The target was deoxyuridine 5'-triphosphate nucleotidohydrolase from Tubulinosematidae.

Target sequence: MVFKISKDCPTIKSIELVNGEYEIYANEDKTIEPDTQGKISTGIRMEFPNDYFAFINFKNDSVQTLAGVVDSDYRGELIVMLYNHSDKPFTFKRHEKCATITFHAIKHKMMVEKFE

Starting minibinder sequence: RRLYYSPAQAIALGREAEAREPLSNGKYRIVRVERDPDDPNGRFLIQAIYDADGRLLAAAPPYRFYVDDQ

Folding the sequences together gives this model.
């Protein structure tokens, strides 16, 4: 499987393969307050084969990804959506790891329907 | 019945499954793939966080997908 990455500007820290996992990095300083959700900009856009989907995940003692599925036809910026389940504010610094991304072969025909 | 699927595996296979992951303070995350009772090929992905009492704290936007009948 081959994927293509584009960056919104040259200073974006690009996806890196670290210990067998692809890491993605925050492109902003972002604080998520206790019991709230937040969105982290990454500045990364991706293209990959239509028989795959991508899954974004992150977890620590404070935050957990809330939504993680990326369809192959999505051309927008990757946004990491997280919930702070702890009692304290949690801050990502720009260029800090904010998620891993994994790619999965679809074992069935998939058609995605989104409603906002 | 216990099923051990990662969220990605459940989506990739299009199979009904639930994963529960503990978080701080008795909170927990649910990732569940459900079959649409009105469409055998329809699936819903539920991604939500609950408090210790089972009250909903946050949920991802609705995500629906369709699979081939196997």

Nothing here was measured: the structures and the effects on binding were all computed, and are best read as informed guesses.

The first step was R29Y, in the binder's second strand, where the arginine lay against target Q64 and hydrogen-bonded to the backbone of T65. The substitution was predicted to be advantageous, and this design became the reference, the best so far and the basis for further changes. The tyrosine kept the Q64 contact without the hydrogen bond. The pose also shifted, bringing binder I11 onto target F55 and H104 while binder A12 left target F53 and K107, so the gain may have come from the overall seating as much as from the ring itself.

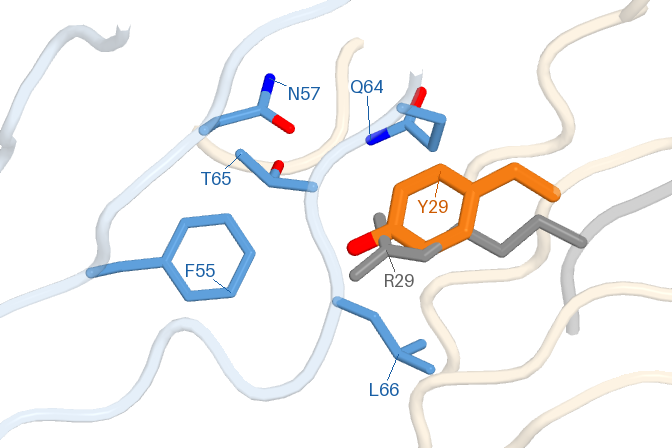
R29Y near target Q64, T65 and L66, with the old side chain in gray, the new one in orange and target residues in blue. The close-ups each come from a single predicted structure, whose polar contacts are dashed; the discussion ignores those that don't recur across predictions.

The next step, L57M/A59P/A60L, changed the fourth strand and the following loop. Binder L57 and A59 grazed target Y83 and L66, respectively, and A60 rested on target A67. The calculation strongly disfavored the combination, and no reliable pose emerged. Proline may have disrupted the strand's backbone hydrogen bonding, or leucine may have crowded the target loop, but their effects could not be separated.

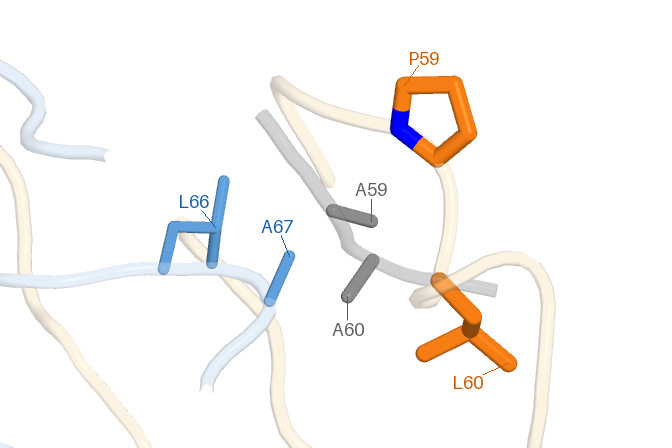
A60L and A59P, overlaid on the earlier pose beside target L66 and A67.

L13A shortened a residue in the binder's helix that had no consistent contact with the target. It was computed to be highly unfavorable, leaving the binder's placement uncertain. The contacts did not explain this result.

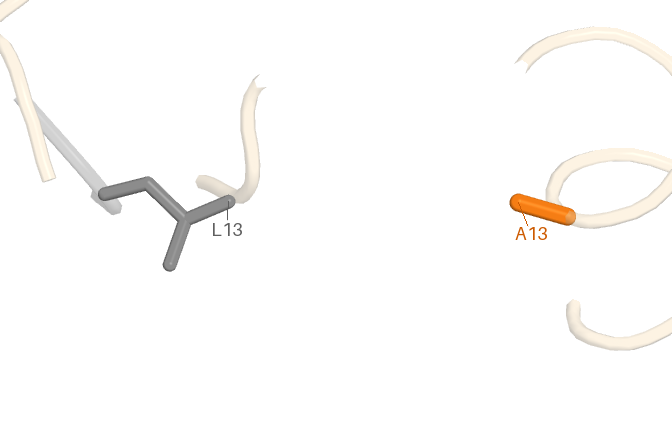
L13A in the binder, overlaid on the earlier pose.

In the fifth strand, F65V replaced a ring that sat against target F53 and I106. This was predicted to be damaging. The binder shifted, the valine met target M110 instead, and the salt bridge from binder D39 to target K109 disappeared. Valine was probably too small to cover the same hydrophobic patch.

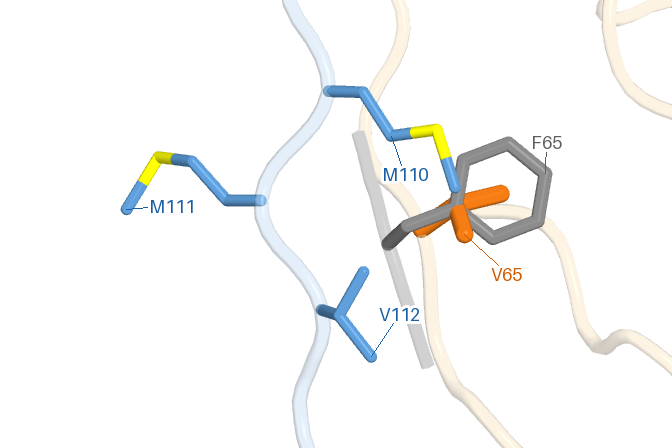
F65V with target M110, M111 and V112, the old binder superimposed on the new pose.

L45A trimmed a third-strand leucine that touched target F53 and F55. The calculation disfavored it. Alanine made no lasting contact, and as the pose moved, binder I11 lost target F55 and H104. The leucine's nonpolar reach seemed to help seat this reference on the two aromatic rings.

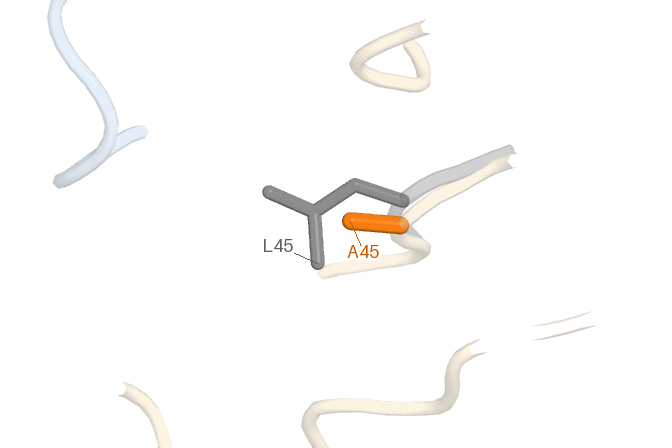
L45A, with the old binder superimposed on the new pose.

S24F altered a first-strand serine that hydrogen-bonded to target H85 through both its backbone and its side chain. The substitution was predicted to be severely damaging, and the complex could not be modelled with confidence. Phenylalanine has no hydroxyl to offer the histidine, and its bulk may also have obstructed this polar site.

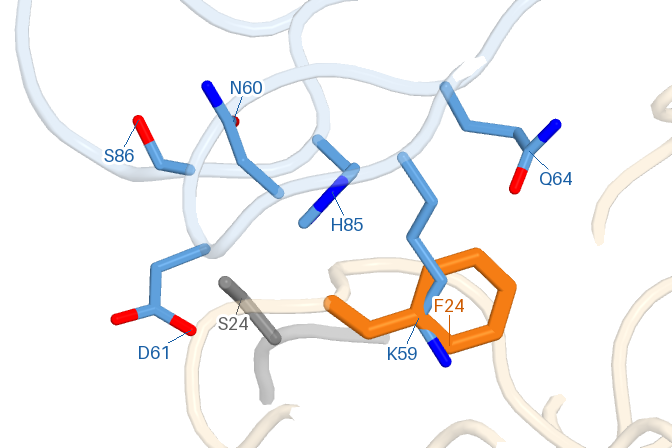
S24F, overlaid on the earlier pose near target D61, Q64, H85 and S86.

P7I/A48Q/F65A came next. Binder P7 had leaned on target F55 and N57, A48 had brushed target L66, and F65 had covered target F53 and I106. The set was computed to be unfavorable. None of the new side chains held a contact, and in the altered pose binder Y4 took over target F55 and N57. Losing the F65 ring was a plausible contributor, given F65V, although this step did not isolate it.

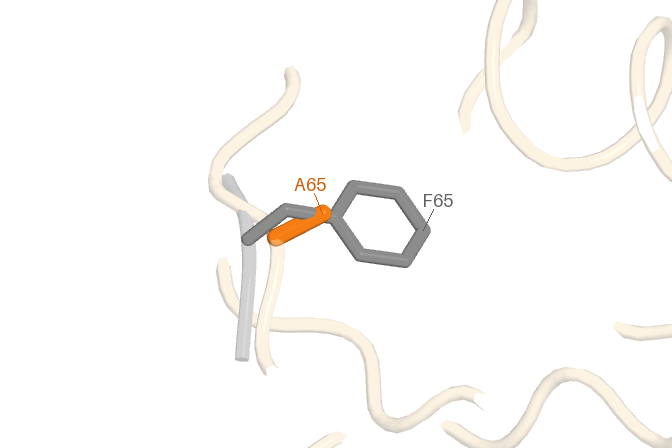
F65A, with the old binder superimposed on the new pose.

N25R/A59R/Y66S involved three separate parts of the binder. N25 hydrogen-bonded to target D87, A59 lay at the edge of target L66, and Y66 rested on target K107 and K109 while pairing its backbone with that of K107. The calculation heavily disfavored the variant and gave no dependable pose. An arginine near an aspartate might have promised a salt bridge, but that requires suitable geometry as well as opposite charges. Which substitution was responsible remained unknown.

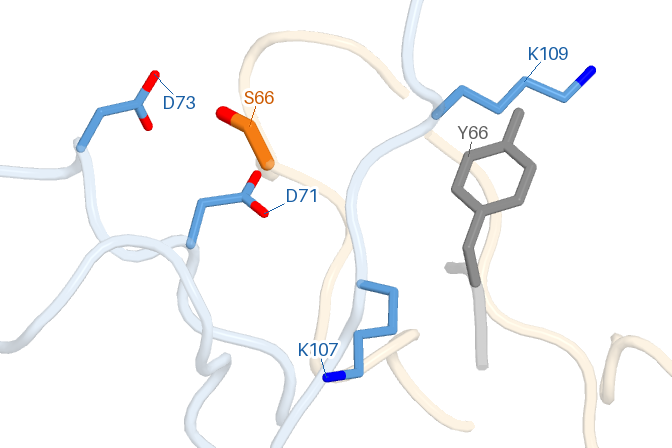
Y66S, overlaid on the earlier pose with target D71, D73, K107 and K109.

Y66F removed only the hydroxyl from that same tyrosine beside target K107 and K109. It was predicted to be tolerated, with essentially no change, and was not carried forward. Phenylalanine preserved the backbone hydrogen bond and the lysine contacts, and also touched target H108. The hydroxyl therefore appeared dispensable.

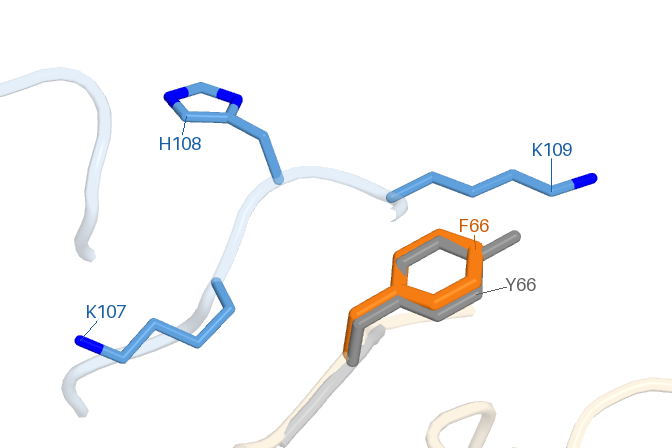
Y66F beside target K107, H108 and K109.

The step K27E/D39N/F65W changed both charge and size. Binder K27 formed a salt bridge with target D35, lay along H85 and hydrogen-bonded to its backbone. Binder D39 paired with target K109, while F65 contacted target F53 and I106. Together the substitutions were computed to be very unfavorable, with no trustworthy placement. Glutamate would be expected to repel target D35, though the neutralized aspartate and the larger ring could also have contributed.

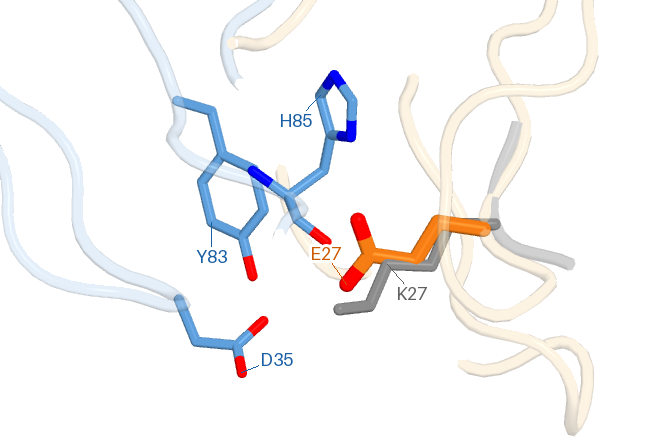
K27E, overlaid on the earlier pose near target D35, Y83 and H85.

In L13A/E21I/Y66L, binder L13 had no regular partner, E21 made a salt bridge with target K59, and Y66 engaged target K107 and K109. The calculation favored this combination, which joined R29Y in the new reference. None of the three new residues kept a contact with the target. Instead the binder moved, setting its A8 against target F53, F55 and H104, while its I11 left F55 and H104. Giving up the old contacts may have allowed a better fit for the helix, but no single substitution could be credited. L13A alone had been strongly disfavored, a reminder that a substitution's outcome can depend on what accompanies it.

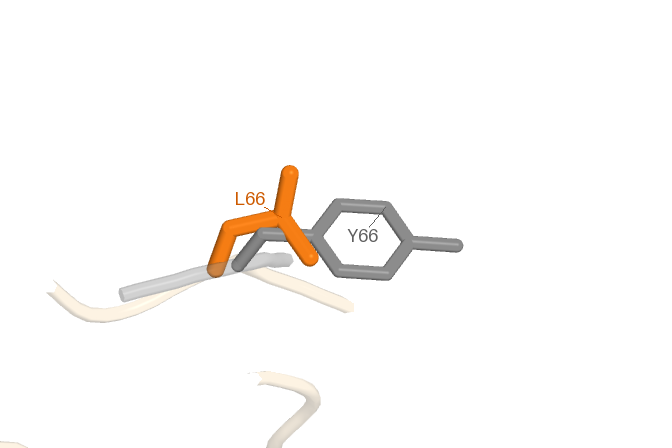
Y66L, with the old binder superimposed on the new pose.

S24G removed the serine side chain that touched and hydrogen-bonded to target H85. This was computed to be unfavorable. Glycine held no stable contact, even through its backbone, perhaps because it made the segment more flexible. Taken with S24F, the result suggested that this site suited a small side chain able to form a hydrogen bond.

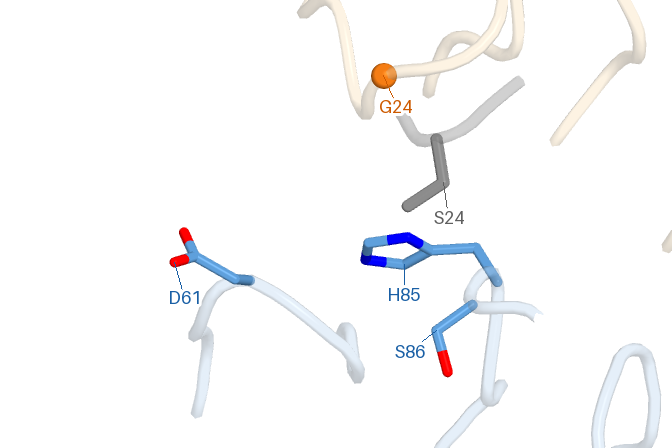
S24G near target D61, H85 and S86.

P7D/K27R/Q47M replaced the proline on target F55, the lysine spanning target D35 and H85, and a glutamine that skimmed the target from T65 to G68. The step was predicted to be highly damaging, and no convincing complex resulted. Aspartate is a poor partner for a phenylalanine ring, and arginine keeps lysine's charge while changing its shape and hydrogen-bonding geometry. Either might have mattered, as might the methionine.

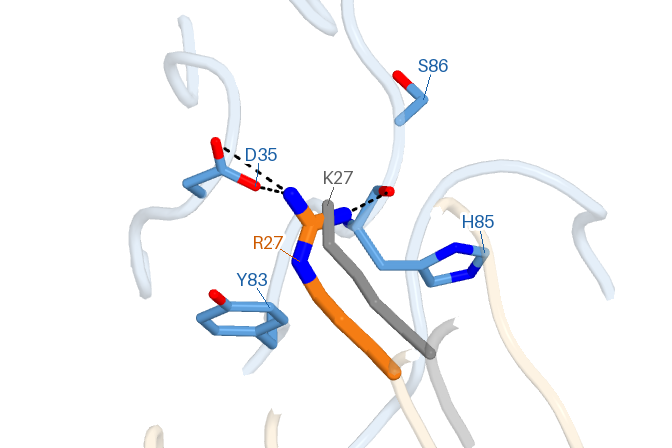
K27R with target D35, Y83, H85 and S86.

I11W/K27Y/I49Y introduced three aromatic residues. Binder I11 had nestled against target F53 and V69, K27 had engaged target D35 and H85, and I49 had sat among target Q64, L66 and Y83. The variant was strongly disfavored by the calculation, which could not settle on a pose. Tyrosine could not preserve the salt bridge, and the other two rings may have overfilled spaces suited to isoleucine.

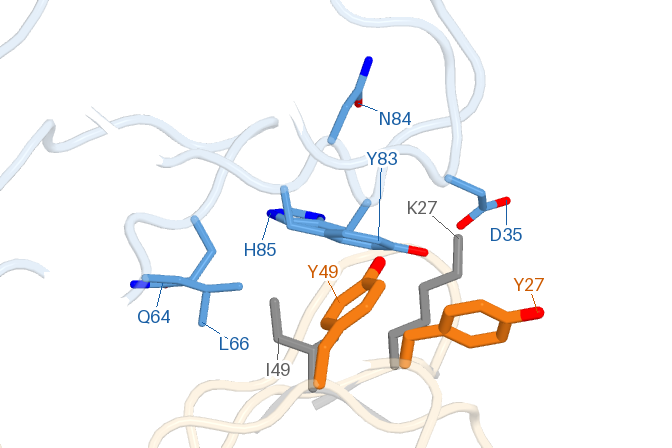
I49Y and K27Y, overlaid on the earlier pose with target D35, Q64, L66, Y83 and H85.

With A8Y/I49V/Q70M, the residues replaced were the alanine facing target F53, F55 and H104, the isoleucine on target Q64, L66 and Y83, and a terminal glutamine without a stable partner. The combination was predicted to be damaging. Y8 reached the same target residues as alanine had, whereas V49 retained only Y83. Thinner packing at position 49 was one likely cost, although strain from the tyrosine could not be excluded.

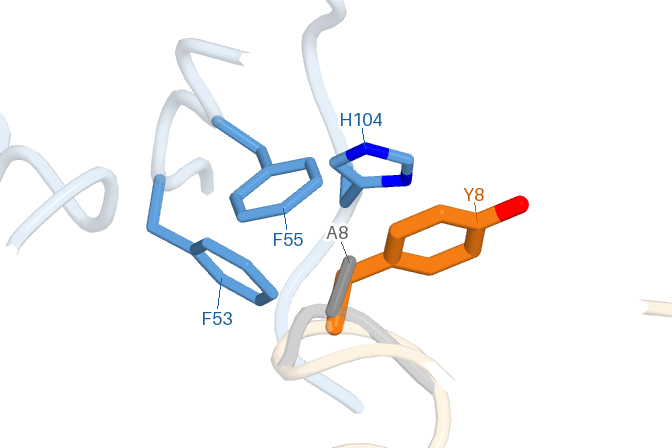
A8Y against target F53, F55 and H104.

I11F changed only the helix residue that lay on target F53 and V69. It was computed to be strongly unfavorable. Yet the phenylalanine kept both partners and added target M110. Binder A12 also gained target F53, and binder V67 replaced D68 against target H108. These contacts offered no clear reason for so large a penalty. A flat ring may have fitted less well than a branched aliphatic chain, which would agree with the earlier variant containing I11W.

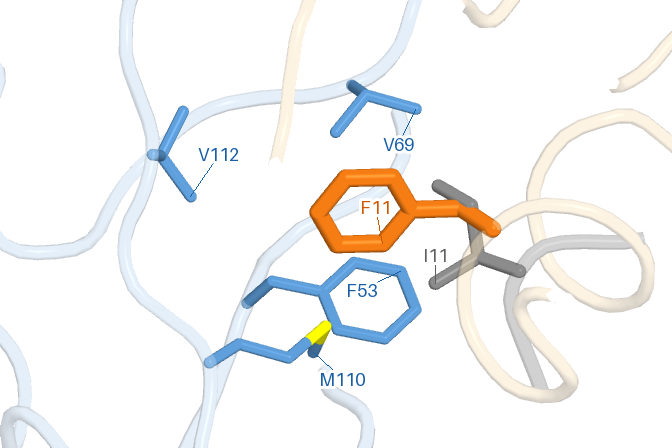
I11F among target F53, V69, M110 and V112.

Y29T/P61Y/Q70I exchanged the tyrosine now resting on target Q64 and L66, a proline just within reach of target A67, and the free terminal glutamine. The calculation disfavored this step. T29 only brushed Q64, and neither Y61 nor I70 found a lasting partner. Binder Q47 gained a hydrogen bond to the target's T65 backbone and a contact with L66. These apparently did not offset the costs, which probably included losing the ring at position 29.

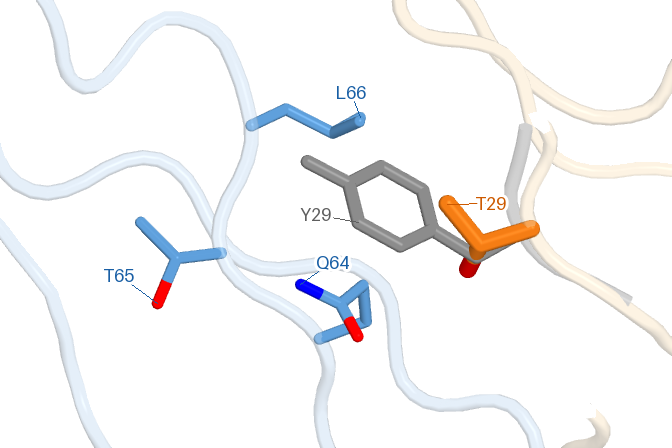
Y29T beside target Q64, T65 and L66.

Before Q47K/A58T/Y63D, binder Q47 lightly touched target T65 through G68, A58 sat against target Y83, and Y63 lay on target V69 and D71, hydrogen-bonding to the latter. The substitutions were predicted to be severely damaging and left the binding mode unresolved. Placing an aspartate near target D71 could have traded a hydrogen bond for repulsion, but its share of the effect was not established.

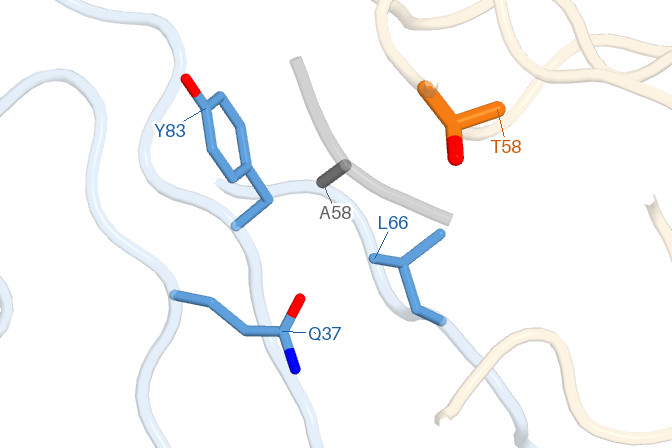
A58T, overlaid on the earlier pose near target Q37, L66 and Y83.

L23Y/L57W/A60I enlarged binder residues that met target H85, Y83, and the L66 and A67 pair, respectively. This was computed to be very unfavorable, again without a credible pose. Crowding was a reasonable guess, since all three positions were already in contact. Both variants that enlarged A60 fared similarly, though each carried other substitutions.

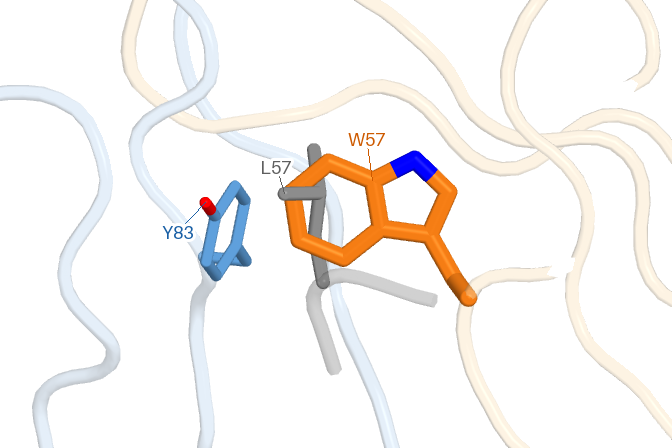
L57W, overlaid on the earlier pose beside target Y83.

The best design overall carried L13A/E21I/R29Y/Y66L, and the calculation strongly favored it over the starting minibinder, with a confidently predicted interface.

Final sequence: RRLYYSPAQAIAAGREAEARIPLSNGKYYIVRVERDPDDPNGRFLIQAIYDADGRLLAAAPPYRFLVDDQ

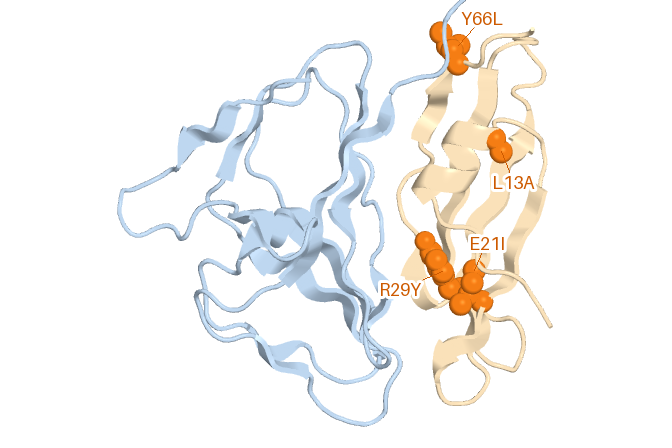
The final complex, with the target in pale blue, the binder in pale orange and the side chains that differ from the start as orange spheres.

The predictions favored a binder that laid compact nonpolar side chains against the target's aromatic patch at F53, F55 and H104. Binder P7, A8 and I11 served this purpose, with I11 also reaching target V69. The clearest thing to avoid there was an aromatic ring at position 11. Binder L45 and F65 resisted shortening in an earlier pose, although neither belonged to the final interface.

Around target Q64, L66, A67 and Y83, the favored arrangement had a tyrosine at binder position 29, an isoleucine at 49, a leucine at 57 and alanines at 58 and 60. Variants that shrank Y29, resized I49 or enlarged the others were disfavored, always with additional substitutions present.

Polar contacts completed the modelled interface: a small hydroxyl-bearing residue at binder position 24 for target H85, with binder L23 alongside, a lysine at 27 for target D35 and the H85 backbone, and a tyrosine at 63 for target V69 and D71. Single substitutions supported the serine, while the case for K27 and Y63 rested on their contacts and on combined changes. Overall, the predictions favored keeping these polar partners, keeping acidic residues away from target D35 and D71, and avoiding extra bulk where the surfaces already met.